# Reading a minibinder interface on endoribonuclease YbeY

The surface this binder covers on endoribonuclease YbeY, from Eubacteriales, is a stretch of β-sheet bordered by helices and loops, where acidic side chains lie among hydrophobic ones. The binder has 85 residues and meets it mainly through helix 2, helix 3 and the loop between them.

Target sequence: MSVFIEKVVDDVLDFDYEKIIHKVIKESLEVEEIRQPVEVSVVLTNNDEIQCLNKDYRGKDMPTDVLSFPIMDSGEIGDIKTIEEHLSADINGQVQELLLGDIVISIDKLKEQAHTYGHSIERELGFLVAHSMLHLFGYDHMEKEEEDAMQLKQNIIMEKVGLYR

Starting binder: GDAETFARIVEVLERMAEDGDPRVDRALRTVKQRLSLGLSGEPIVRYIVFFLRRYKEDTPDRRELLALAKELVENNDWDISLDVN

Here is the predicted structure of the unmutated complex.
Amino acid sequence: MSVFIEKVVDDVLDFDYEKIIHKVIKESLEVEEIRQPVEVSVVLTNNDEIQCLNKDYRGKDMPTDVLSFPIMDSGEIGDIKTIEEHLSADINGQVQELLLGDIVISIDKLKEQAHTYGHSIERELGFLVAHSMLHLFGYDHMEKEEEDAMQLKQNIIMEKVGLYR
Amino acid sequence: GDAETFARIVEVLERMAEDGDPRVDRALRTVKQRLSLGLSGEPIVRYIVFFLRRYKEDTPDRRELLALAKELVENNDWDISLDVN
Repeated sequence: MSVFIEKVVDDVLDFDYEKIIHKVIKESLEVEEIRQPVEVSVVLTNNDEIQCLNKDYRGKDMPTDVLSFPIMDSGEIGDIKTIEEHLSADINGQVQELLLGDIVISIDKLKEQAHTYGHSIERELGFLVAHSMLHLFGYDHMEKEEEDAMQLKQNIIMEKVGLYR
Repeated sequence: GDAETFARIVEVLERMAEDGDPRVDRALRTVKQRLSLGLSGEPIVRYIVFFLRRYKEDTPDRRELLALAKELVENNDWDISLDVN
């Protein structure tokens, strides 16, 4: 498992956000029983930048709390657990990590939502990362049954990281 | 065709990665993996635009990468904004 974290804004997060992100991603993989090596990118940005991405990707010219860009969203990959059969070995004969996708989080929305919901910024960050990981795994909340499954998995992940209520 | 243009994109990314910038290295590995998986070009170009919005160093290689992405978008009439500044 590799996690690439890029904080592109100067805003201070006065806690070890990298540790939280790593732990949530690790527990998400364990809950979903994903054993193949994966890489995930997490970008911490502001409302202005995420608004541009939201307009380009969703046609919505407004800020949002998180966007995820899964490889699964292409519609051409059916099951993450079977994708290893299609990966090439690297130059050293090692199996490549699956570059699962990217998570983009607005620190502005993160702080606003933590305040509005009455819980810590740490918990809100963990929640957005867990939710995004389920999207990277191919979950979609268009249907009630899938939405319920996502919610259950998110709660399990948050309990395992110690950030639940 | 498009395959030749994507091969050129990989070459440009390989040159850009020589400086050891981890953002470029990740972009190169992502584009190569998505091509090797046989994914359609449109999602790959959307990722290239996403990378360019974050990689803003004004270099000849960045300008060439943007020009190659523009060529693919125009030749395929994809609905992708190329405003990366």

All structures and outcomes here reflect a computational prediction of the interface, and none is a laboratory measurement. Each variant is made from, and compared with, the best design so far, called the incumbent. Mutations always belong to the binder.

## 1. p.Arg34Trp/p.Leu39Phe

Binder Arg34 in helix 2 rests against target Ile71, while binder Leu39 in the loop touches target Ile71, Glu76 and Ile77. The variant scores below the incumbent. The tryptophan adds target Pro70 and the Leu99 backbone, but the phenylalanine keeps only Ile77. Lost loop packing may outweigh the gain, though the two effects cannot be separated.

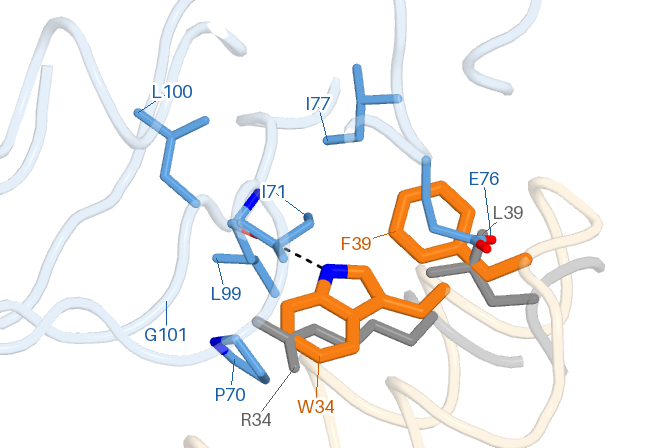
The p.Arg34Trp/p.Leu39Phe sites, with old side chains gray, new ones orange and target residues, including Pro70, Ile71, Ile77 and Leu99, blue. The close-ups each come from a single predicted structure, whose polar contacts are dashed; the discussion ignores those that don't recur across predictions.

## 2. p.Arg54Phe

In helix 3, binder Arg54 forms a salt bridge with target Glu6 and touches Val43. Phenylalanine here scores below the incumbent. The ring meets target Val8, Val43 and Leu53, and binder Arg23 takes over the salt bridge. In this setting, the new packing apparently falls short of replacing the arginine.

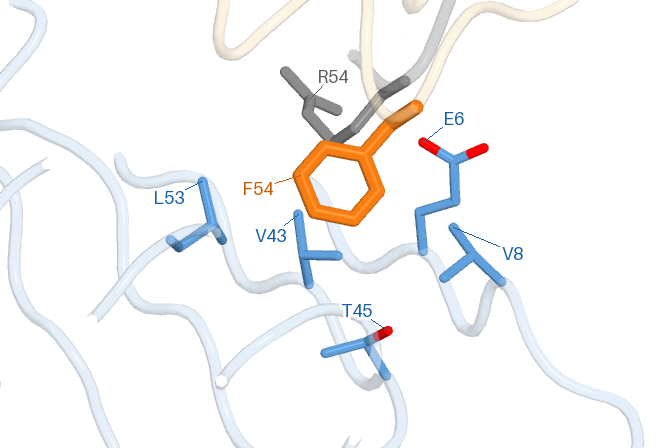
Mutation p.Arg54Phe beside target Glu6, Val8, Val43 and Leu53.

## 3. p.Arg53His

Binder Arg53, also in helix 3, pairs its charge with target Asp56. The variant scores about level with the incumbent and is not kept. Histidine hydrogen-bonds to that aspartate and touches target Leu53, suggesting that a neutral polar contact can stand in for the salt bridge.

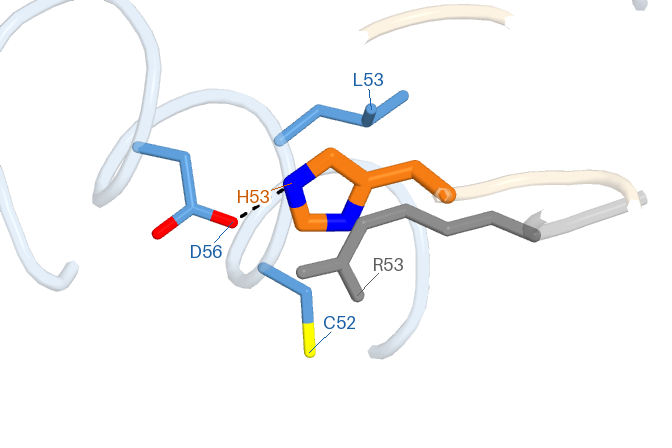
Mutation p.Arg53His with target Cys52, Leu53 and Asp56.

## 4. p.Arg34Glu/p.Phe50Val

Binder Arg34 touches target Ile71, and binder Phe50 in helix 3 sits among target Leu53, Phe69, Asp102 and Val104. This pair scores far below the incumbent, with no reliable placement of the binder. Valine is probably too small to fill the ring's space, although the charge reversal may contribute.

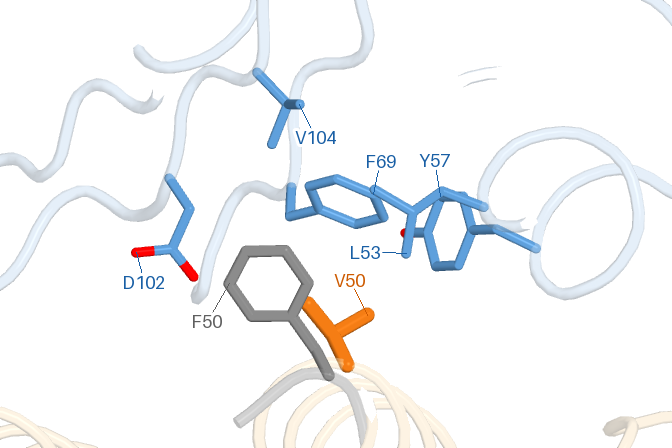
Mutation p.Phe50Val among target Leu53, Phe69, Asp102 and Val104.

## 5. p.Ser40Ala/p.Arg54Ala

The binder's loop residue Ser40 hydrogen-bonds to target Glu76 through both side chain and backbone, while binder Arg54 bridges to target Glu6. With two alanines, the design scores far below the incumbent and its docking becomes uncertain. Removing two polar anchors at once is a plausible cause.

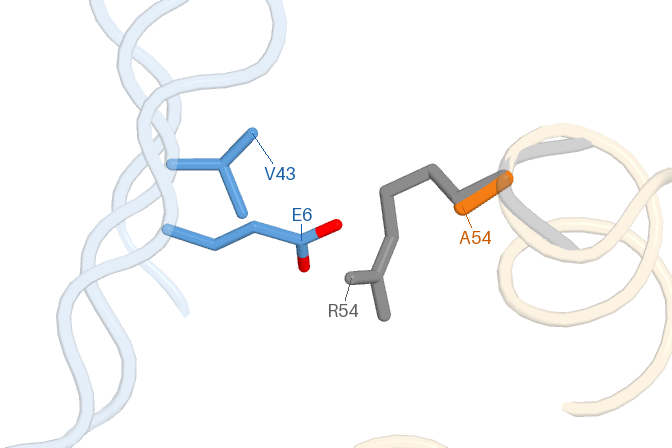
Mutation p.Arg54Ala near target Glu6 and Val43, with the variant laid onto the earlier design's pose.

## 6. p.Leu39Arg

Binder Leu39 lies against target Ile71, Glu76 and Ile77. The arginine variant scores below the incumbent. It gains a salt bridge to target Glu76 and touches Met72, but leaves both isoleucines. A new charge pair seems a poor exchange for that hydrophobic contact.

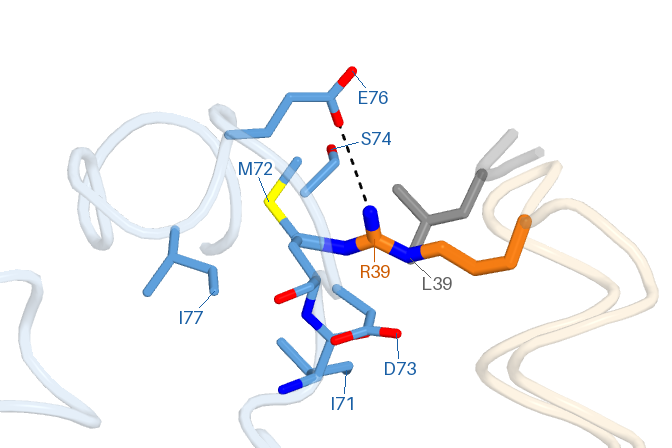
Mutation p.Leu39Arg against target Ile71, Met72, Glu76 and Ile77.

## 7. p.Arg34Glu

Binder Arg34, which leans on target Ile71, now changes alone. The result scores below the incumbent. Glutamate keeps that contact, but neighbouring binder Gln33 loses target Leu98 and the Glu97 backbone. Negative charge may be unwelcome near target Asp102. The drop is milder than in variant 4, implicating p.Phe50Val in that larger loss.

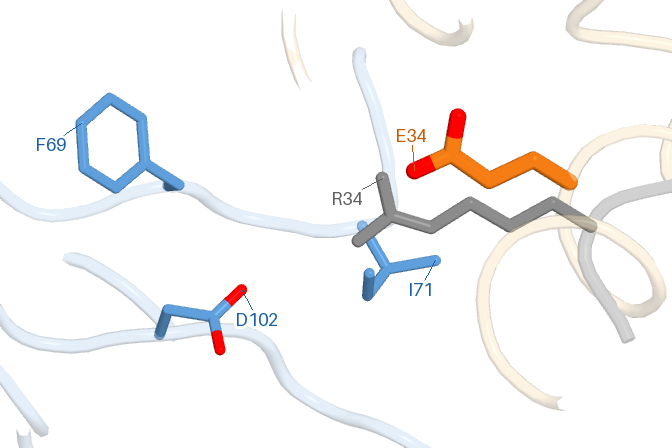
Mutation p.Arg34Glu with target Phe69, Ile71 and Asp102.

## 8. p.Arg29Tyr

Binder Arg29 in helix 2 makes a salt bridge with target Glu39. Tyrosine scores roughly even with the incumbent, which stays. The ring touches target Tyr57, but the binder docks differently, so the tie says little about the value of the original bridge.

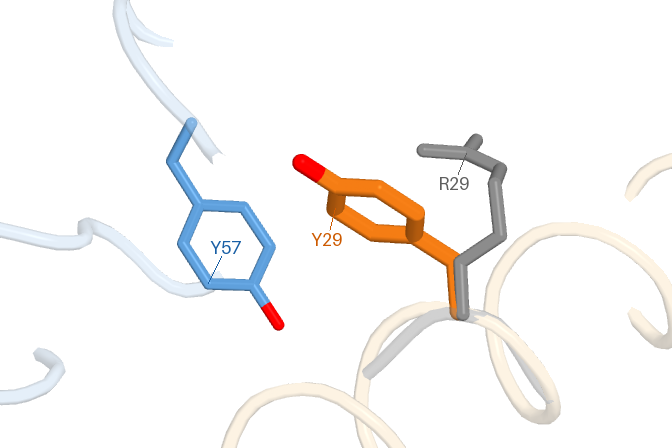
Mutation p.Arg29Tyr near target Tyr57, with the old binder laid onto the new pose.

## 9. p.Arg29Lys/p.Lys56Tyr

Binder Arg29 pairs with target Glu39, whereas binder Lys56, in a loop, has no consistent partner. Together the mutations score far below the incumbent, and no dependable complex emerges. Lysine preserves the charge at position 29, and there are no contacts to show which change is responsible.

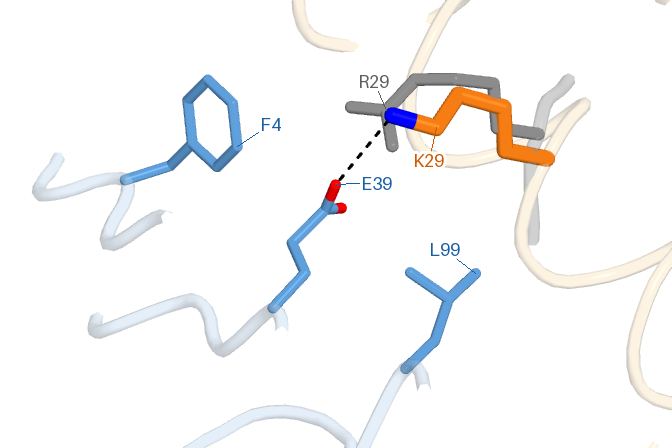
Mutation p.Arg29Lys with target Phe4, Glu39 and Leu99.

## 10. p.Arg46Glu

Binder Arg46 in helix 3 lies against target Tyr57 and hydrogen-bonds to it through the binder backbone. The variant scores above the incumbent and replaces it. Glutamate retains the backbone bond, while binder Pro22 and Leu37 pick up target Phe4 and Leu87, respectively. The benefit may come from a subtle reseating of helix 2.

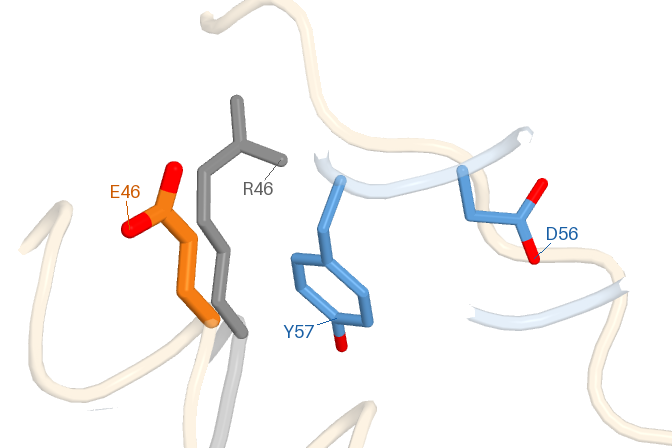
Mutation p.Arg46Glu beside target Asp56 and Tyr57.

## 11. p.Thr30Ser

Binder Thr30 in helix 2 only grazes target Leu99. Serine scores far below the incumbent. Its contact is equally faint, so local interactions do not explain the drop. Elsewhere, binder Gln33 and Leu37 lose target Leu87 and His86, respectively; perhaps the threonine methyl helps position the helix.

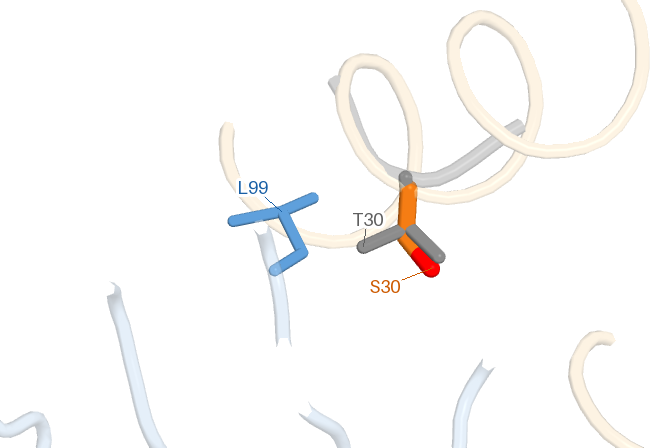
Mutation p.Thr30Ser next to target Leu99.

## 12. p.Pro22Lys/p.Leu39Tyr

In the incumbent, binder Pro22 in helix 2 touches target Phe4, and binder Leu39 touches target Ser74 and Ile77. The combination scores far below it. Lysine finds no stable partner. Tyrosine reaches target Ile71, Met72 and Ile77, but binder Ser40 loses its hydrogen bonds to target Glu76. Either the missing proline contact or a displaced loop could be to blame.

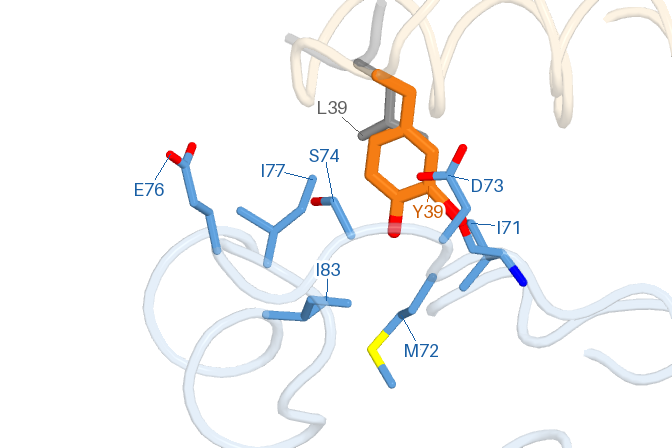
Mutation p.Leu39Tyr among target Ile71, Met72, Glu76 and Ile77.

## 13. p.Arg26Tyr

Binder Arg26 in helix 2 stretches across target Phe4 and Ser41. With tyrosine, the design scores far below the incumbent and cannot be placed with confidence. A rigid, neutral ring probably suits this site poorly, given nearby target Glu39 and Asp102, the arginine's salt-bridge partners in the starting design.

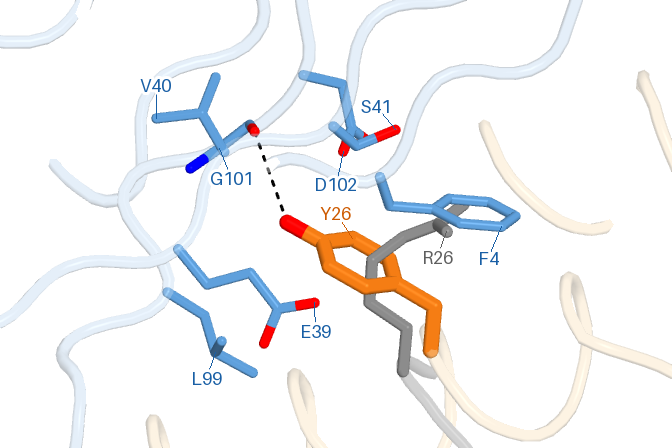
Mutation p.Arg26Tyr with target Phe4, Glu39, Ser41 and Asp102.

## 14. p.Leu39Ser/p.Phe50Tyr

Binder Leu39 contacts target Ser74 and Ile77, and binder Phe50 nestles among target Leu53, Phe69, Asp102 and Val104. This variant scores far below the incumbent. Tyrosine keeps the ring's packing and hydrogen-bonds to target Asp102, serine merely brushes the target loop, and helix 2 loses target Phe4. Reduced loop packing or the cost of burying a hydroxyl could each contribute.

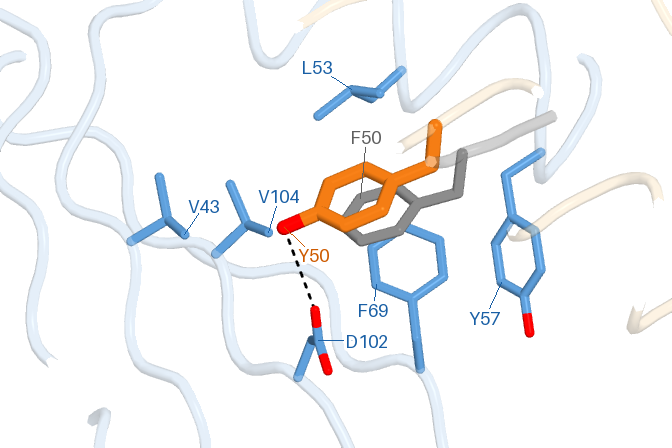
Mutation p.Phe50Tyr among target Leu53, Phe69, Asp102 and Val104.

## 15. p.Pro43Asn

Binder Pro43, early in helix 3, touches target Ser74. Asparagine scores above the incumbent and is carried forward alongside p.Arg46Glu. It hydrogen-bonds to the backbone of target Ile71, and binder Phe50 and Arg53 gain packing against target Tyr57, although binder Glu46 loses its bond there. Unlike proline, asparagine can donate hydrogen bonds, which may secure the target loop.

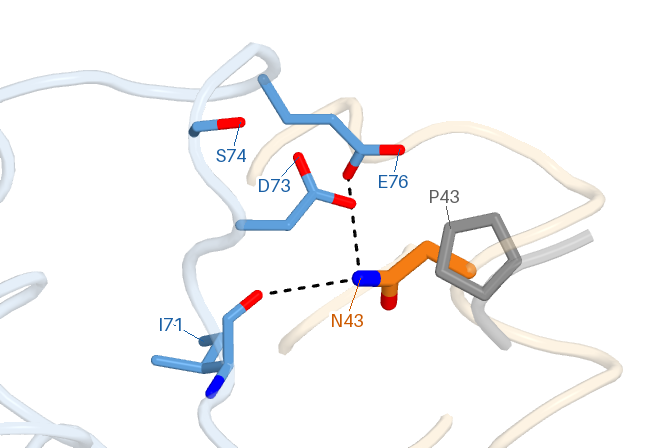
Mutation p.Pro43Asn beside target Ile71, Asp73, Ser74 and Glu76.

## 16. p.Arg53His/p.Arg54Phe

Binder Arg53 now engages target Asp56 and Tyr57, while binder Arg54 bridges to target Glu6 and touches Val43. The pair scores above the incumbent, and both mutations are kept. Histidine hydrogen-bonds to target Asp56 and lies against Cys52 and Leu53. Phenylalanine settles among target Val43, Glu49, Leu53 and Val104. Binder Arg23 pairs with target Glu6, as in variant 2, and binder Ser81 hydrogen-bonds to target Asp56.

Alone on the starting design, the histidine is neutral and the phenylalanine unfavorable. The smaller neighbour may let the ring seat differently, but the two mutations already adopted could also account for the reversal.

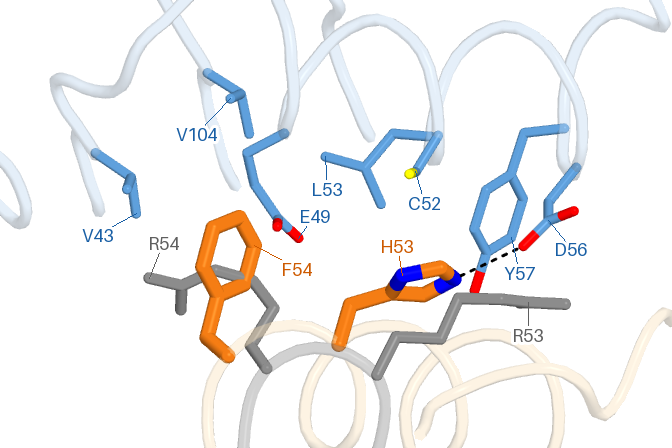
Mutations p.Arg53His/p.Arg54Phe with target Val43, Glu49, Cys52, Leu53, Asp56 and Val104.

## The resulting design and what YbeY asks of it

The best design overall carries p.Pro43Asn/p.Arg46Glu/p.Arg53His/p.Arg54Phe. It scores far above the start, and its interface is predicted with confidence.

Final binder: GDAETFARIVEVLERMAEDGDPRVDRALRTVKQRLSLGLSGENIVEYIVFFLHFYKEDTPDRRELLALAKELVENNDWDISLDVN

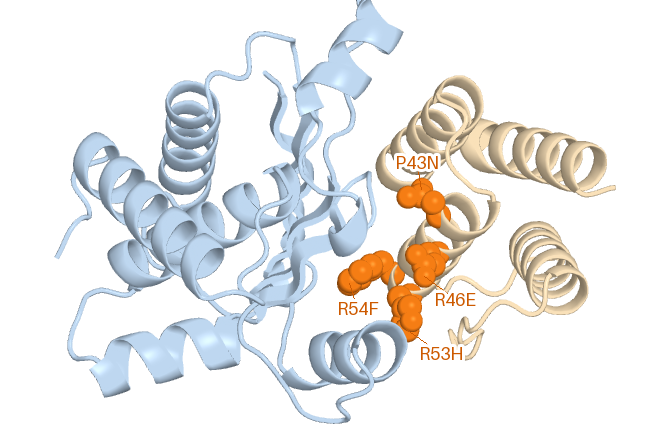
The whole final complex, with the target pale blue, the binder pale orange and side chains that differ from the start as orange spheres.

Along binder helix 2, the predictions favor positive side chains facing the acidic sheet: Arg26 meets target Glu39 and Asp102, supported by binder Arg23 and Arg29. Binder Gln33 bonds to the target backbone, and binder Leu37 covers target Ile83 and Leu87.

Along binder helix 3, they favor Phe50 on the hydrophobic patch around target Phe69 and Val104, a hydrogen-bond donor at position 43, and glutamate over arginine at 46. In that setting, histidine at 53 and phenylalanine at 54 are favored as a pair.

The binder changes to avoid are tyrosine at 26, serine at 30, glutamate at 34 and probably a small side chain at 50, along with stripping positions 40 and 54 to alanine together. Binder Leu39 is also worth keeping: every variant that replaces it scores lower, although only arginine is tested alone.